The target is the Mini-circle protein from Actinomycetota.

Target sequence: MSDARFAWMASEREVSLHYLNAMRDAVVRVSEGLSEERQREPGVESGTNLLGLVRHLTWVEQHWFQRVFLGEEPGTTDSMVVPAGQSRDEIVAAYRKACARSDDIVRAASDLGVLAARANPGEQVRVPLRVIVTHLIEETARHAGHADILRERLDGVTAL

Starting binder: SPFFFGSEEAIRLLAEKLSKDPIARRYFYKVFRRFFDRAIDDGDDDASSFFFRFFVELRRLSS

Modelled complex:
């Protein structure tokens, strides 16, 4: 690795986190226009609330890394509903804080083969950390893709 | 170069996940392509080789 921008390619852990962070950044970029978007959005049945999607992904980060992998109880609930008075900056900051904690958890593990403290609810198997990170890459990419399509329909902007 | 892409297991797991999730796959490739193009533009042969091999493996497992 000859460039610091690509130093992450030296390990499975850092490659995985790099891809996950790329998807996390895409989600945040897509949401940048909608907390201040025209007042036609609240209450729509179409699920056009991009900030709610960031809140959902915050819960997903906490659920998989904190609750499932570490066995903690972060005390959060999954909701797409944006609380009254909560700004975009607050929602994004909470997401980035959860993501930073997730990265700390991944970097503190001895390797990506370490089994989660718990099985995911409804499942029978404690999965290795590698499975959790890969699932987060997939889910974050899916939601970034949904958000990108939704944003394009609203005003023609894409997250790239 | 000592090219630690992550384990082959990790690449296969990601490819399996993406093969079952077309929206995730499309968006991941969109971002991945940007990384590849950046590595090419920067003249970083190690990075561009990494992205090319990763792309080939993902295509193989997705076909």
């Amino acid at each position: 690795m000859s460039d610091a921008r690509f130093a992450w390619m030296a390990s499975e852990r850092e490659v995985s986190l790099h891809y996950l962070n790329a998807m996390r950044d895409a989600v945040v970029r897509v949401s940048e226009g909608l907390s201040e978007e025209r007042q036609r959005e609240p209450g729509v049945e179409s699920g056009t609330n991009l900030l709610g999607l960031v809140r959902h992904l915050t819960w997903v980060e906490q659920h998989w890394f904190q609750r499932v992998f570490l066995g903690e109880e972060p005390g959060t609930t999954d909701s797409m509903v944006v609380p009254a008075g909560q700004s975009r900056d607050e929602i994004v900051a909470a997401y980035r804080k959860a993501c930073a904690r997730s990265d700390d958890i991944v970097r503190a593990a001895s390797d990506l083969g370490v089994l989660a403290a718990r099985a995911n609810p409804g499942e029978q198997v404690r999965v290795p950390l590698r499975v959790i990170v890969t699932h987060l890459i997939e889910e974050t990419a899916r939601h970034a893709g949904h958000a990108d399509i939704l944003r394009e329909r609203l005003d023609g902007v894409t997250a790239l | 170069s000592p090219f630690f892409f992550g384990s082959e297991e990790a690449i296969r797991l990601l490819a399996e996940k993406l093969s079952k999730d077309p929206i995730a796959r499309r968006y991941f490739y969109k971002v991945f392509r940007r990384f590849f193009d950046r590595a090419i533009d920067d003249g970083d042969d190690d990075a561009s080789s990494f992205f090319f091999r990763f792309f080939v493996e993902l295509r193989r497992l997705s076909s």

All structures and outcomes here come from computational prediction, not measurement, and real binding may differ.

In the first trial, predicted binding with F51→Y improves greatly. In the binder's third helix, F51 lies against the target's F6 and W8. Tyrosine keeps the W8 contact, gives up F6 and forms a hydrogen bond to the target's H18. The added hydroxyl probably accounts for the gain, giving a nonpolar ring a directional attachment to a polar partner. This variant becomes the baseline.

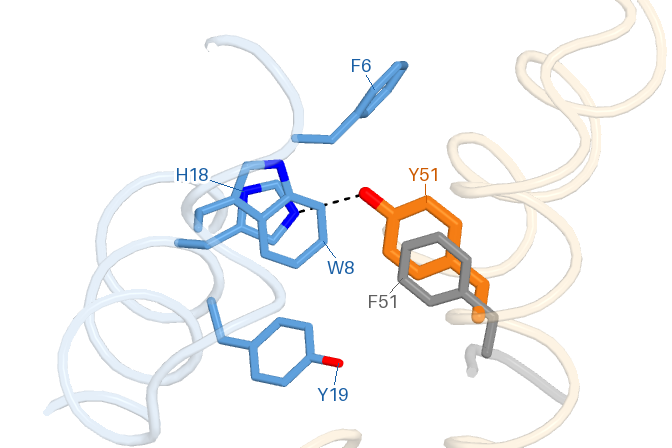
F51→Y, with the old side chain in gray, the new one in orange and the target's F6, W8, H18 and Y19 in blue. Only one of the repeated predictions is pictured each time, with dashes for its possible hydrogen bonds; the description keeps to bonds found in a majority of the models.

The binder is next changed by L13→Y and F50→L, and the prediction is a severe impairment of binding. In the first helix, L13 touches the target's R130, V131 and T134, whereas tyrosine retains only R130. In the third, F50 spans the target's W8, M9 and V15, whereas the smaller leucine reaches only W8. Either loss of packing could be responsible, and neither substitution is kept.

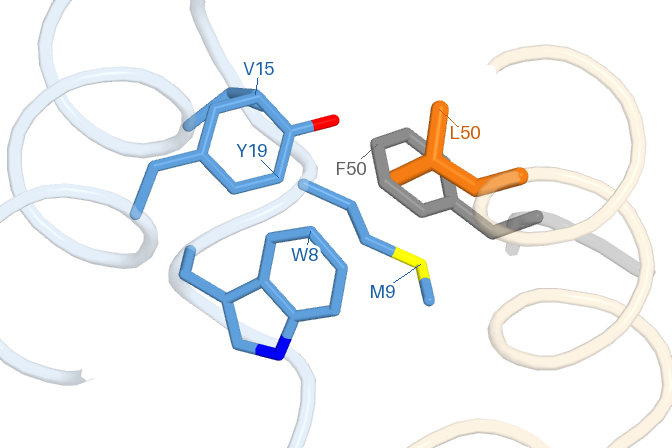
F50→L beside the target's W8, M9, V15 and Y19.

Compared with the baseline, R34→Q with D44→Y is computed to be strongly negative for binding. Position 34, in the second helix, has no stable contact with the target before or after. Loop residue D44 rests against the target's F6, a contact that tyrosine lacks. Nearby, the binder's F35 trades the target's H18 and A22 for W8, suggesting a less favorable seating, though its cause is unclear. The pair is dropped.

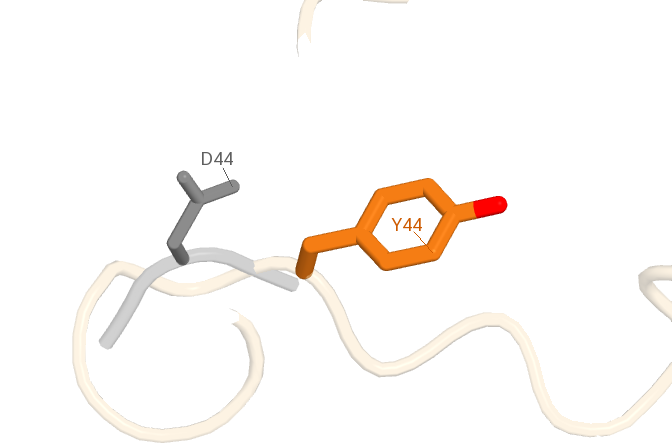
D44→Y, with the old binder overlaid on the new pose and no target residue near enough to draw.

Introducing F3→Y and A47→L into the binder raises its predicted affinity for the target. Both original residues only graze the target. Now Y3, in the N-terminal loop, meets the target's F6, while L47, in the third helix, packs against W8 and M9. The binder's D44 also gains a salt bridge to the target's R5. Fuller coverage of this hydrophobic patch plausibly helps, although the credit cannot be divided. Both substitutions enter the baseline.

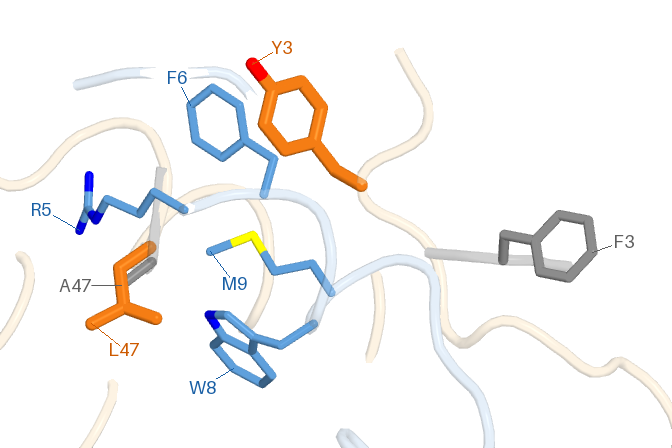
F3→Y and A47→L near the target's R5, F6, W8 and M9, with the old binder overlaid on the new pose.

The modelled interaction between the target and the L13→F, F50→L variant suffers badly. F13 keeps the target's V131 and T134 but loses R130. L50 merely brushes the target's M9, where phenylalanine covered W8, M9 and V15. Both trials containing F50→L fare poorly, which suggests a need for the broad ring, but both also put an aromatic at 13, so that position may share the blame. The baseline stands.

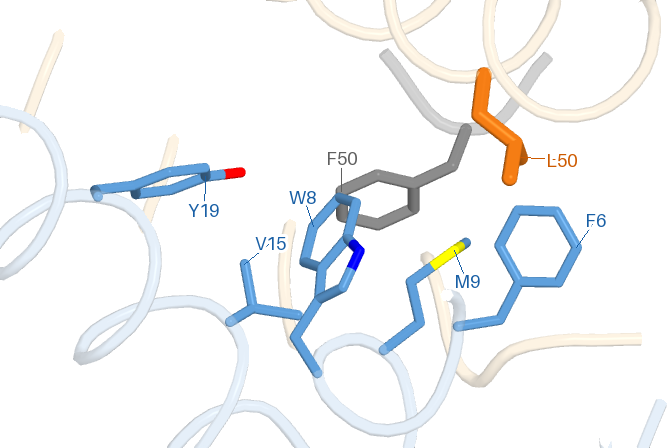
F50→L among the target's F6, W8, M9, V15 and Y19.

The predicted outcome of K17→E with F28→Y for engagement of the target is a large loss. No reliable pose emerges, so only the old contacts offer guidance. K17, in the first helix, forms a salt bridge with the target's E138, which glutamate might instead repel. F28, in the second, sits against the target's Y19, M23 and I137, where a hydroxyl could be costly to bury. Neither substitution is adopted.

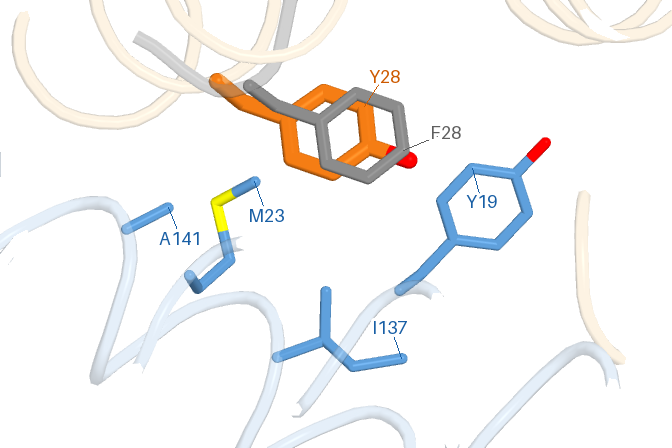
F28→Y with the target's Y19, M23, I137 and A141.

Predicted binding with F54→R holds. In the third helix, F54 packs against the target's Y19, and arginine hydrogen-bonds to that residue instead. Tyrosine offers both a ring and a hydroxyl, which may explain why either kind of partner serves. Small gains and losses elsewhere leave no net advantage, and the baseline retains F54.

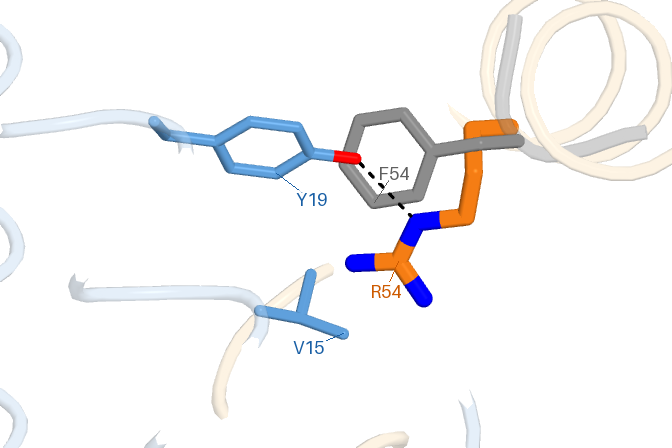
F54→R beside the target's V15 and Y19.

Changing the binder by F5→M and F54→Q has no net effect on computed binding. F5, in the N-terminal loop, skims the target's M9, E12 and V15, and methionine skims only E12, so little seems to be at stake. Q54, like arginine, replaces packing on the target's Y19 with a hydrogen bond. The pair is not carried forward.

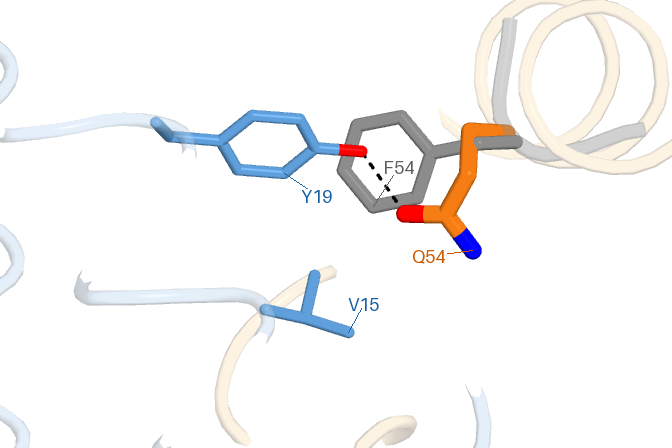
F54→Q beside the target's V15 and Y19.

Against the baseline, F35→K with L47→N is computed to be negative for binding. F35, in the second helix, covers the target's H18 and A22, but lysine makes only glancing contact with A22. Asparagine likewise keeps little of L47's hold on the target's W8 and M9, and the binder's D44 loses its salt bridge to R5. Polar groups appear to be poor replacements for one or both nonpolar surfaces, and the pair is discarded.

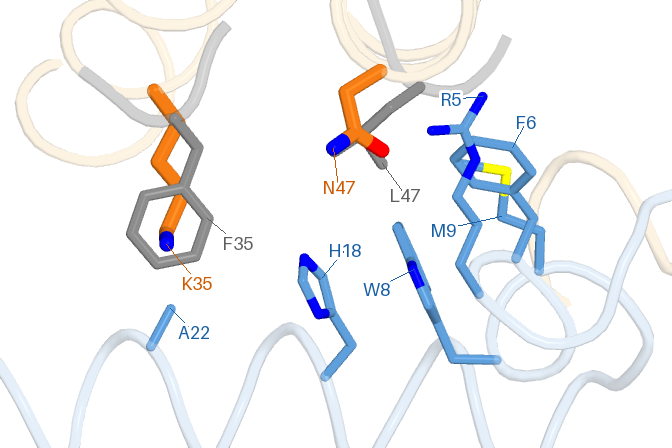
L47→N and F35→K with the target's R5, F6, W8, M9, H18 and A22.

Introducing P2→I and Y51→F sharply lowers the binder's predicted affinity. P2, near the N-terminus, scarcely reaches the target's A10, and isoleucine has no lasting contact. Removing the hydroxyl at 51 abolishes both the hydrogen bond and the packing with the target's H18. Since the opposite substitution alone gave a large gain, this reversal is the likelier cause. The baseline is unchanged.

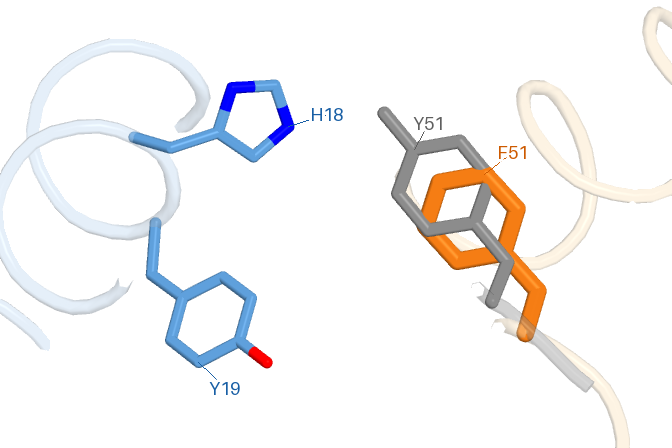
Y51→F beside the target's H18 and Y19.

The modelled interaction between the target and the F5→A variant is essentially unaffected. Alanine gives up the ring's faint contacts with the target's M9, E12 and V15. Together with the methionine result, this suggests that the binder's loop side chain contributes little despite its size. F5 stays in the baseline.

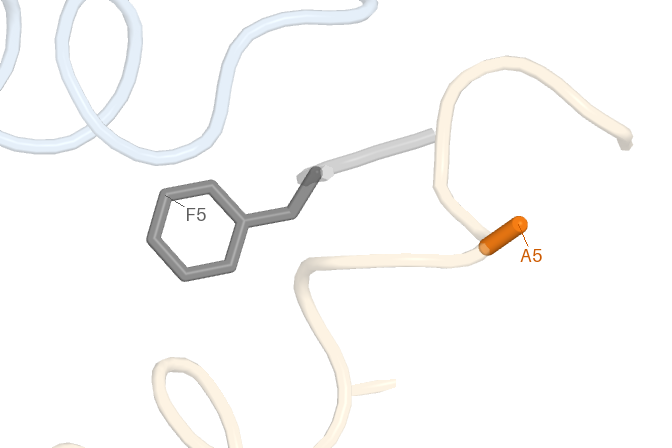
F5→A, with the old binder overlaid on the new pose and no target residue within drawing range.

For engagement of the target, the expected outcome of Y27→K is no change. From the second helix, Y27 lies across the target's A26, A144, G145 and D148. Lysine exchanges A26 for A141 and adds a salt bridge to D148. Its long hydrocarbon stem and charged tip apparently compensate for the missing ring without surpassing it, so Y27 remains.

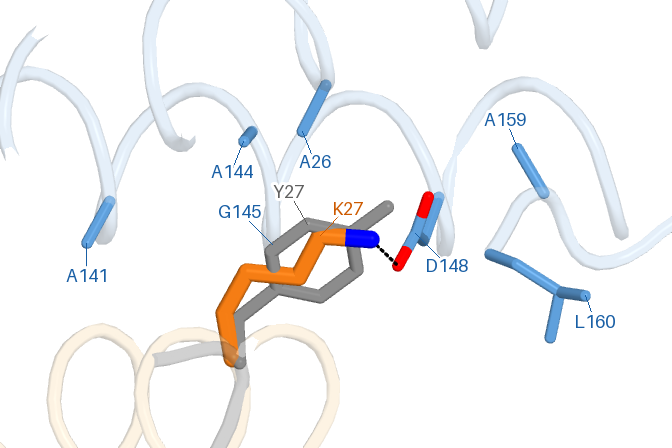
Y27→K with the target's A26, A141, A144, G145 and D148.

Predicted binding with A24→V and Y27→L worsens. A24, in the second helix, nestles against the target's E138, A141 and R142, and the bulkier valine loses E138. L27 gains the target's M23 and A141 but leaves A26 and D148, the latter reached by both tyrosine and lysine. Farther away, the binder's E9 loses its salt bridge to R130. Crowding at 24 or poorer reach at 27 could explain the decline, and neither is retained.

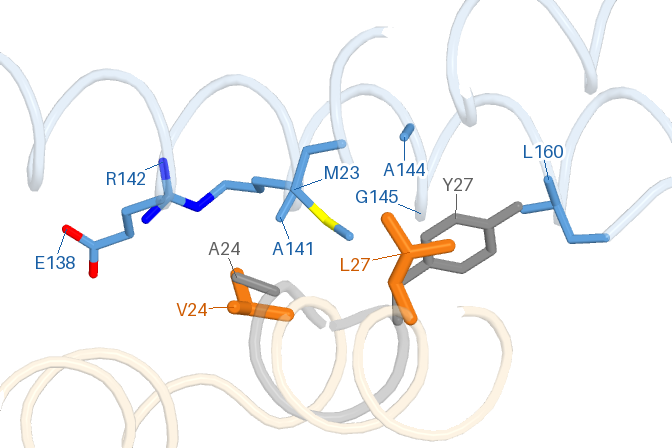
Y27→L and A24→V with the target's M23, E138, A141, R142, A144 and G145.

When the binder is changed by F54→I, no net effect on binding is predicted. Isoleucine packs against the target's Y19 as phenylalanine does, and the binder's L14 and F32 gain contacts with Y19 and H18, respectively. An aromatic ring seems unnecessary here, but the extra contacts bring no evident benefit. The baseline stays.

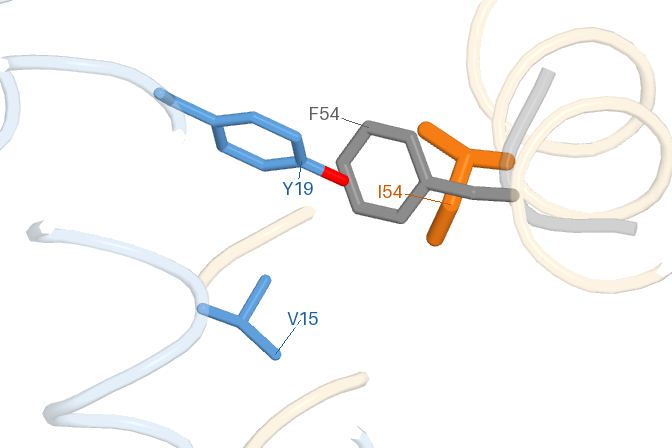
F54→I beside the target's V15 and Y19.

Relative to the baseline, G6→F with D21→H is computed to be negative for binding. In the N-terminal loop, F6 of the binder packs against the target's E12 and V15, where glycine made little contact. Between the first two helices, H21 still touches the target's E138 and R142 but lacks aspartate's salt bridge to R142. The binder's K17 also loses its bridge to E138. Disruption of this charge network, or loss of glycine's flexibility, may outweigh the new packing. Both substitutions are set aside.

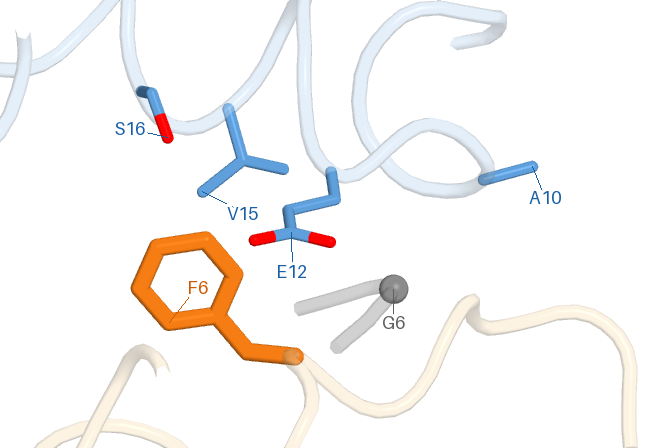
G6→F near the target's A10, E12, V15 and S16.

Introducing I23→V and F54→P lowers the predicted affinity. Early in the binder's second helix, valine keeps I23's contacts with the target's R142 and G145 but falls short of H146. P54 still touches the target's Y19, yet proline lacks the backbone amide hydrogen that a helix needs and may distort the third helix. The pair is not kept.

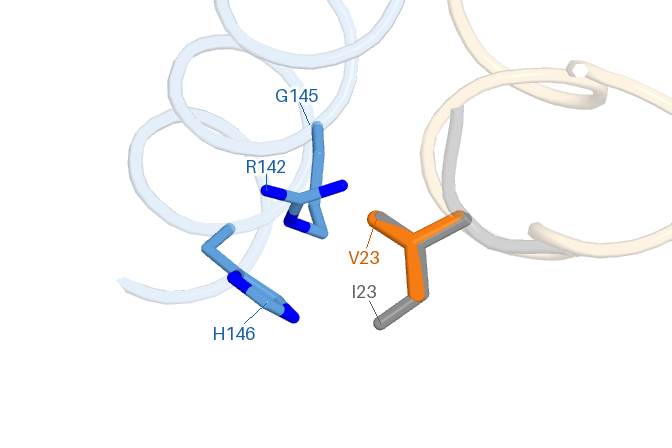
I23→V beside the target's R142, G145 and H146.

The interaction between the target and the P2→Q, I23→N variant is predicted to be about the same. Q2 loses proline's marginal contact with the target's A10, and N23 has no persistent contact with R142, G145 or H146. That such a loss is tolerated suggests I23 is dispensable and points toward proline at 54 as the problem in the preceding trial. The baseline is retained.

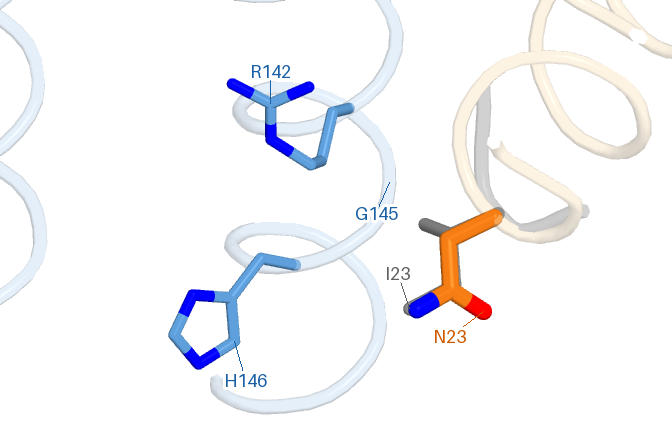
I23→N near the target's R142, G145 and H146.

The computed outcome of K17→I with F54→Q for engagement of the target is no change. I17 preserves packing against the target's T134 and E138 without the salt bridge, while Q54 both touches and hydrogen-bonds to Y19. A positive charge at 17 thus appears optional, although a negative one may still be harmful. Neither substitution is taken up.

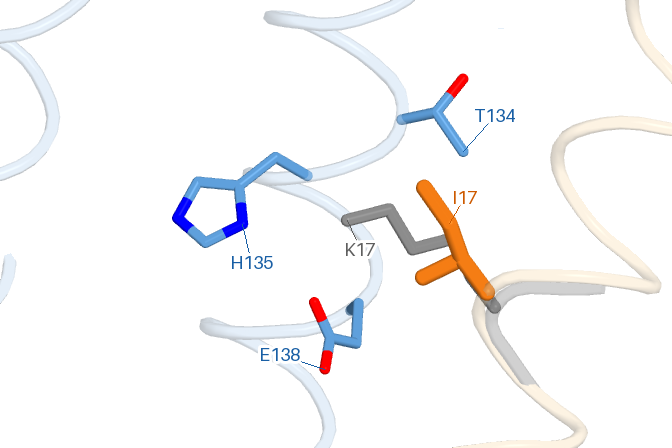
K17→I with the target's T134, H135 and E138.

Predicted binding with D44→E and F54→L improves. The longer E44 maintains the loop's salt bridge to the target's R5, and L54 maintains packing against Y19. The binder's L14 and F50 now also touch Y19, and F32 reaches H18, while L14 leaves I137. A snugger fit around Y19 is possible, but similar contacts arose without benefit earlier, so they do not fully explain the gain. Both substitutions are kept, with neither credited alone.

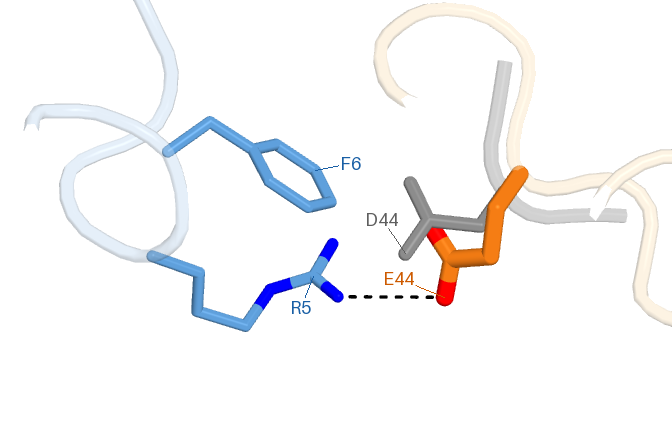
D44→E beside the target's R5 and F6.

This last baseline is the best design overall, carrying F3→Y, D44→E, A47→L, F51→Y and F54→L. It has a confidently modelled interface and is predicted to bind far better than the starting binder.

Final binder: SPYFFGSEEAIRLLAEKLSKDPIARRYFYKVFRRFFDRAIDDGEDDLSSFYFRLFVELRRLSS

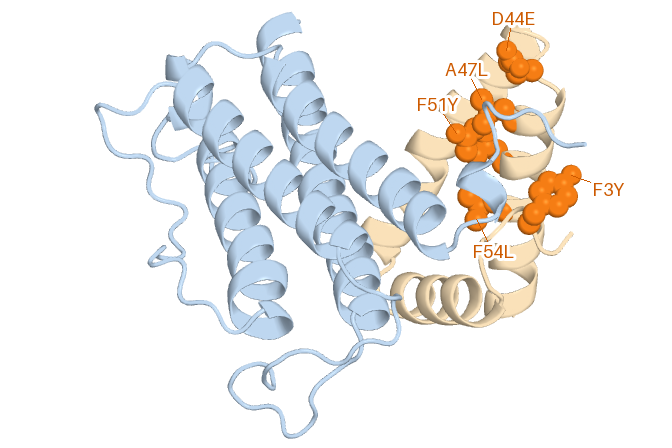
The final complex, with the target in pale blue, the binder in pale orange and side chains that differ from the start as orange spheres.

The predictions favor, most clearly, a tyrosine at binder position 51 that hydrogen-bonds to the target's H18. Around it they favor nonpolar coverage: L47 and F50 on the target's F6, W8, M9 and V15, F35 on H18 and A22, and F28 on Y19, M23 and I137. Across the interface they favor leucine at 13 against the target's R130, V131 and T134, and a small alanine at 24. The evidence for these nonpolar residues comes from paired substitutions and is less certain.

Acidic residues at binder positions 21 and 44 complement the target's R142 and R5 in the models. Position 27 accepts tyrosine or lysine reaching D148, position 17 accepts lysine or isoleucine, and positions 2, 5 and 23 appear permissive. Position 54 takes varied partners for the target's Y19, with leucine in the best design.

The predictions argue against removing the hydroxyl at 51. More tentatively, they disfavor shrinking F50, placing aromatics at 13 or 44, making 28, 35 or 47 more polar, enlarging 24, putting an acid at 17 opposite the target's E138, or introducing proline at 54.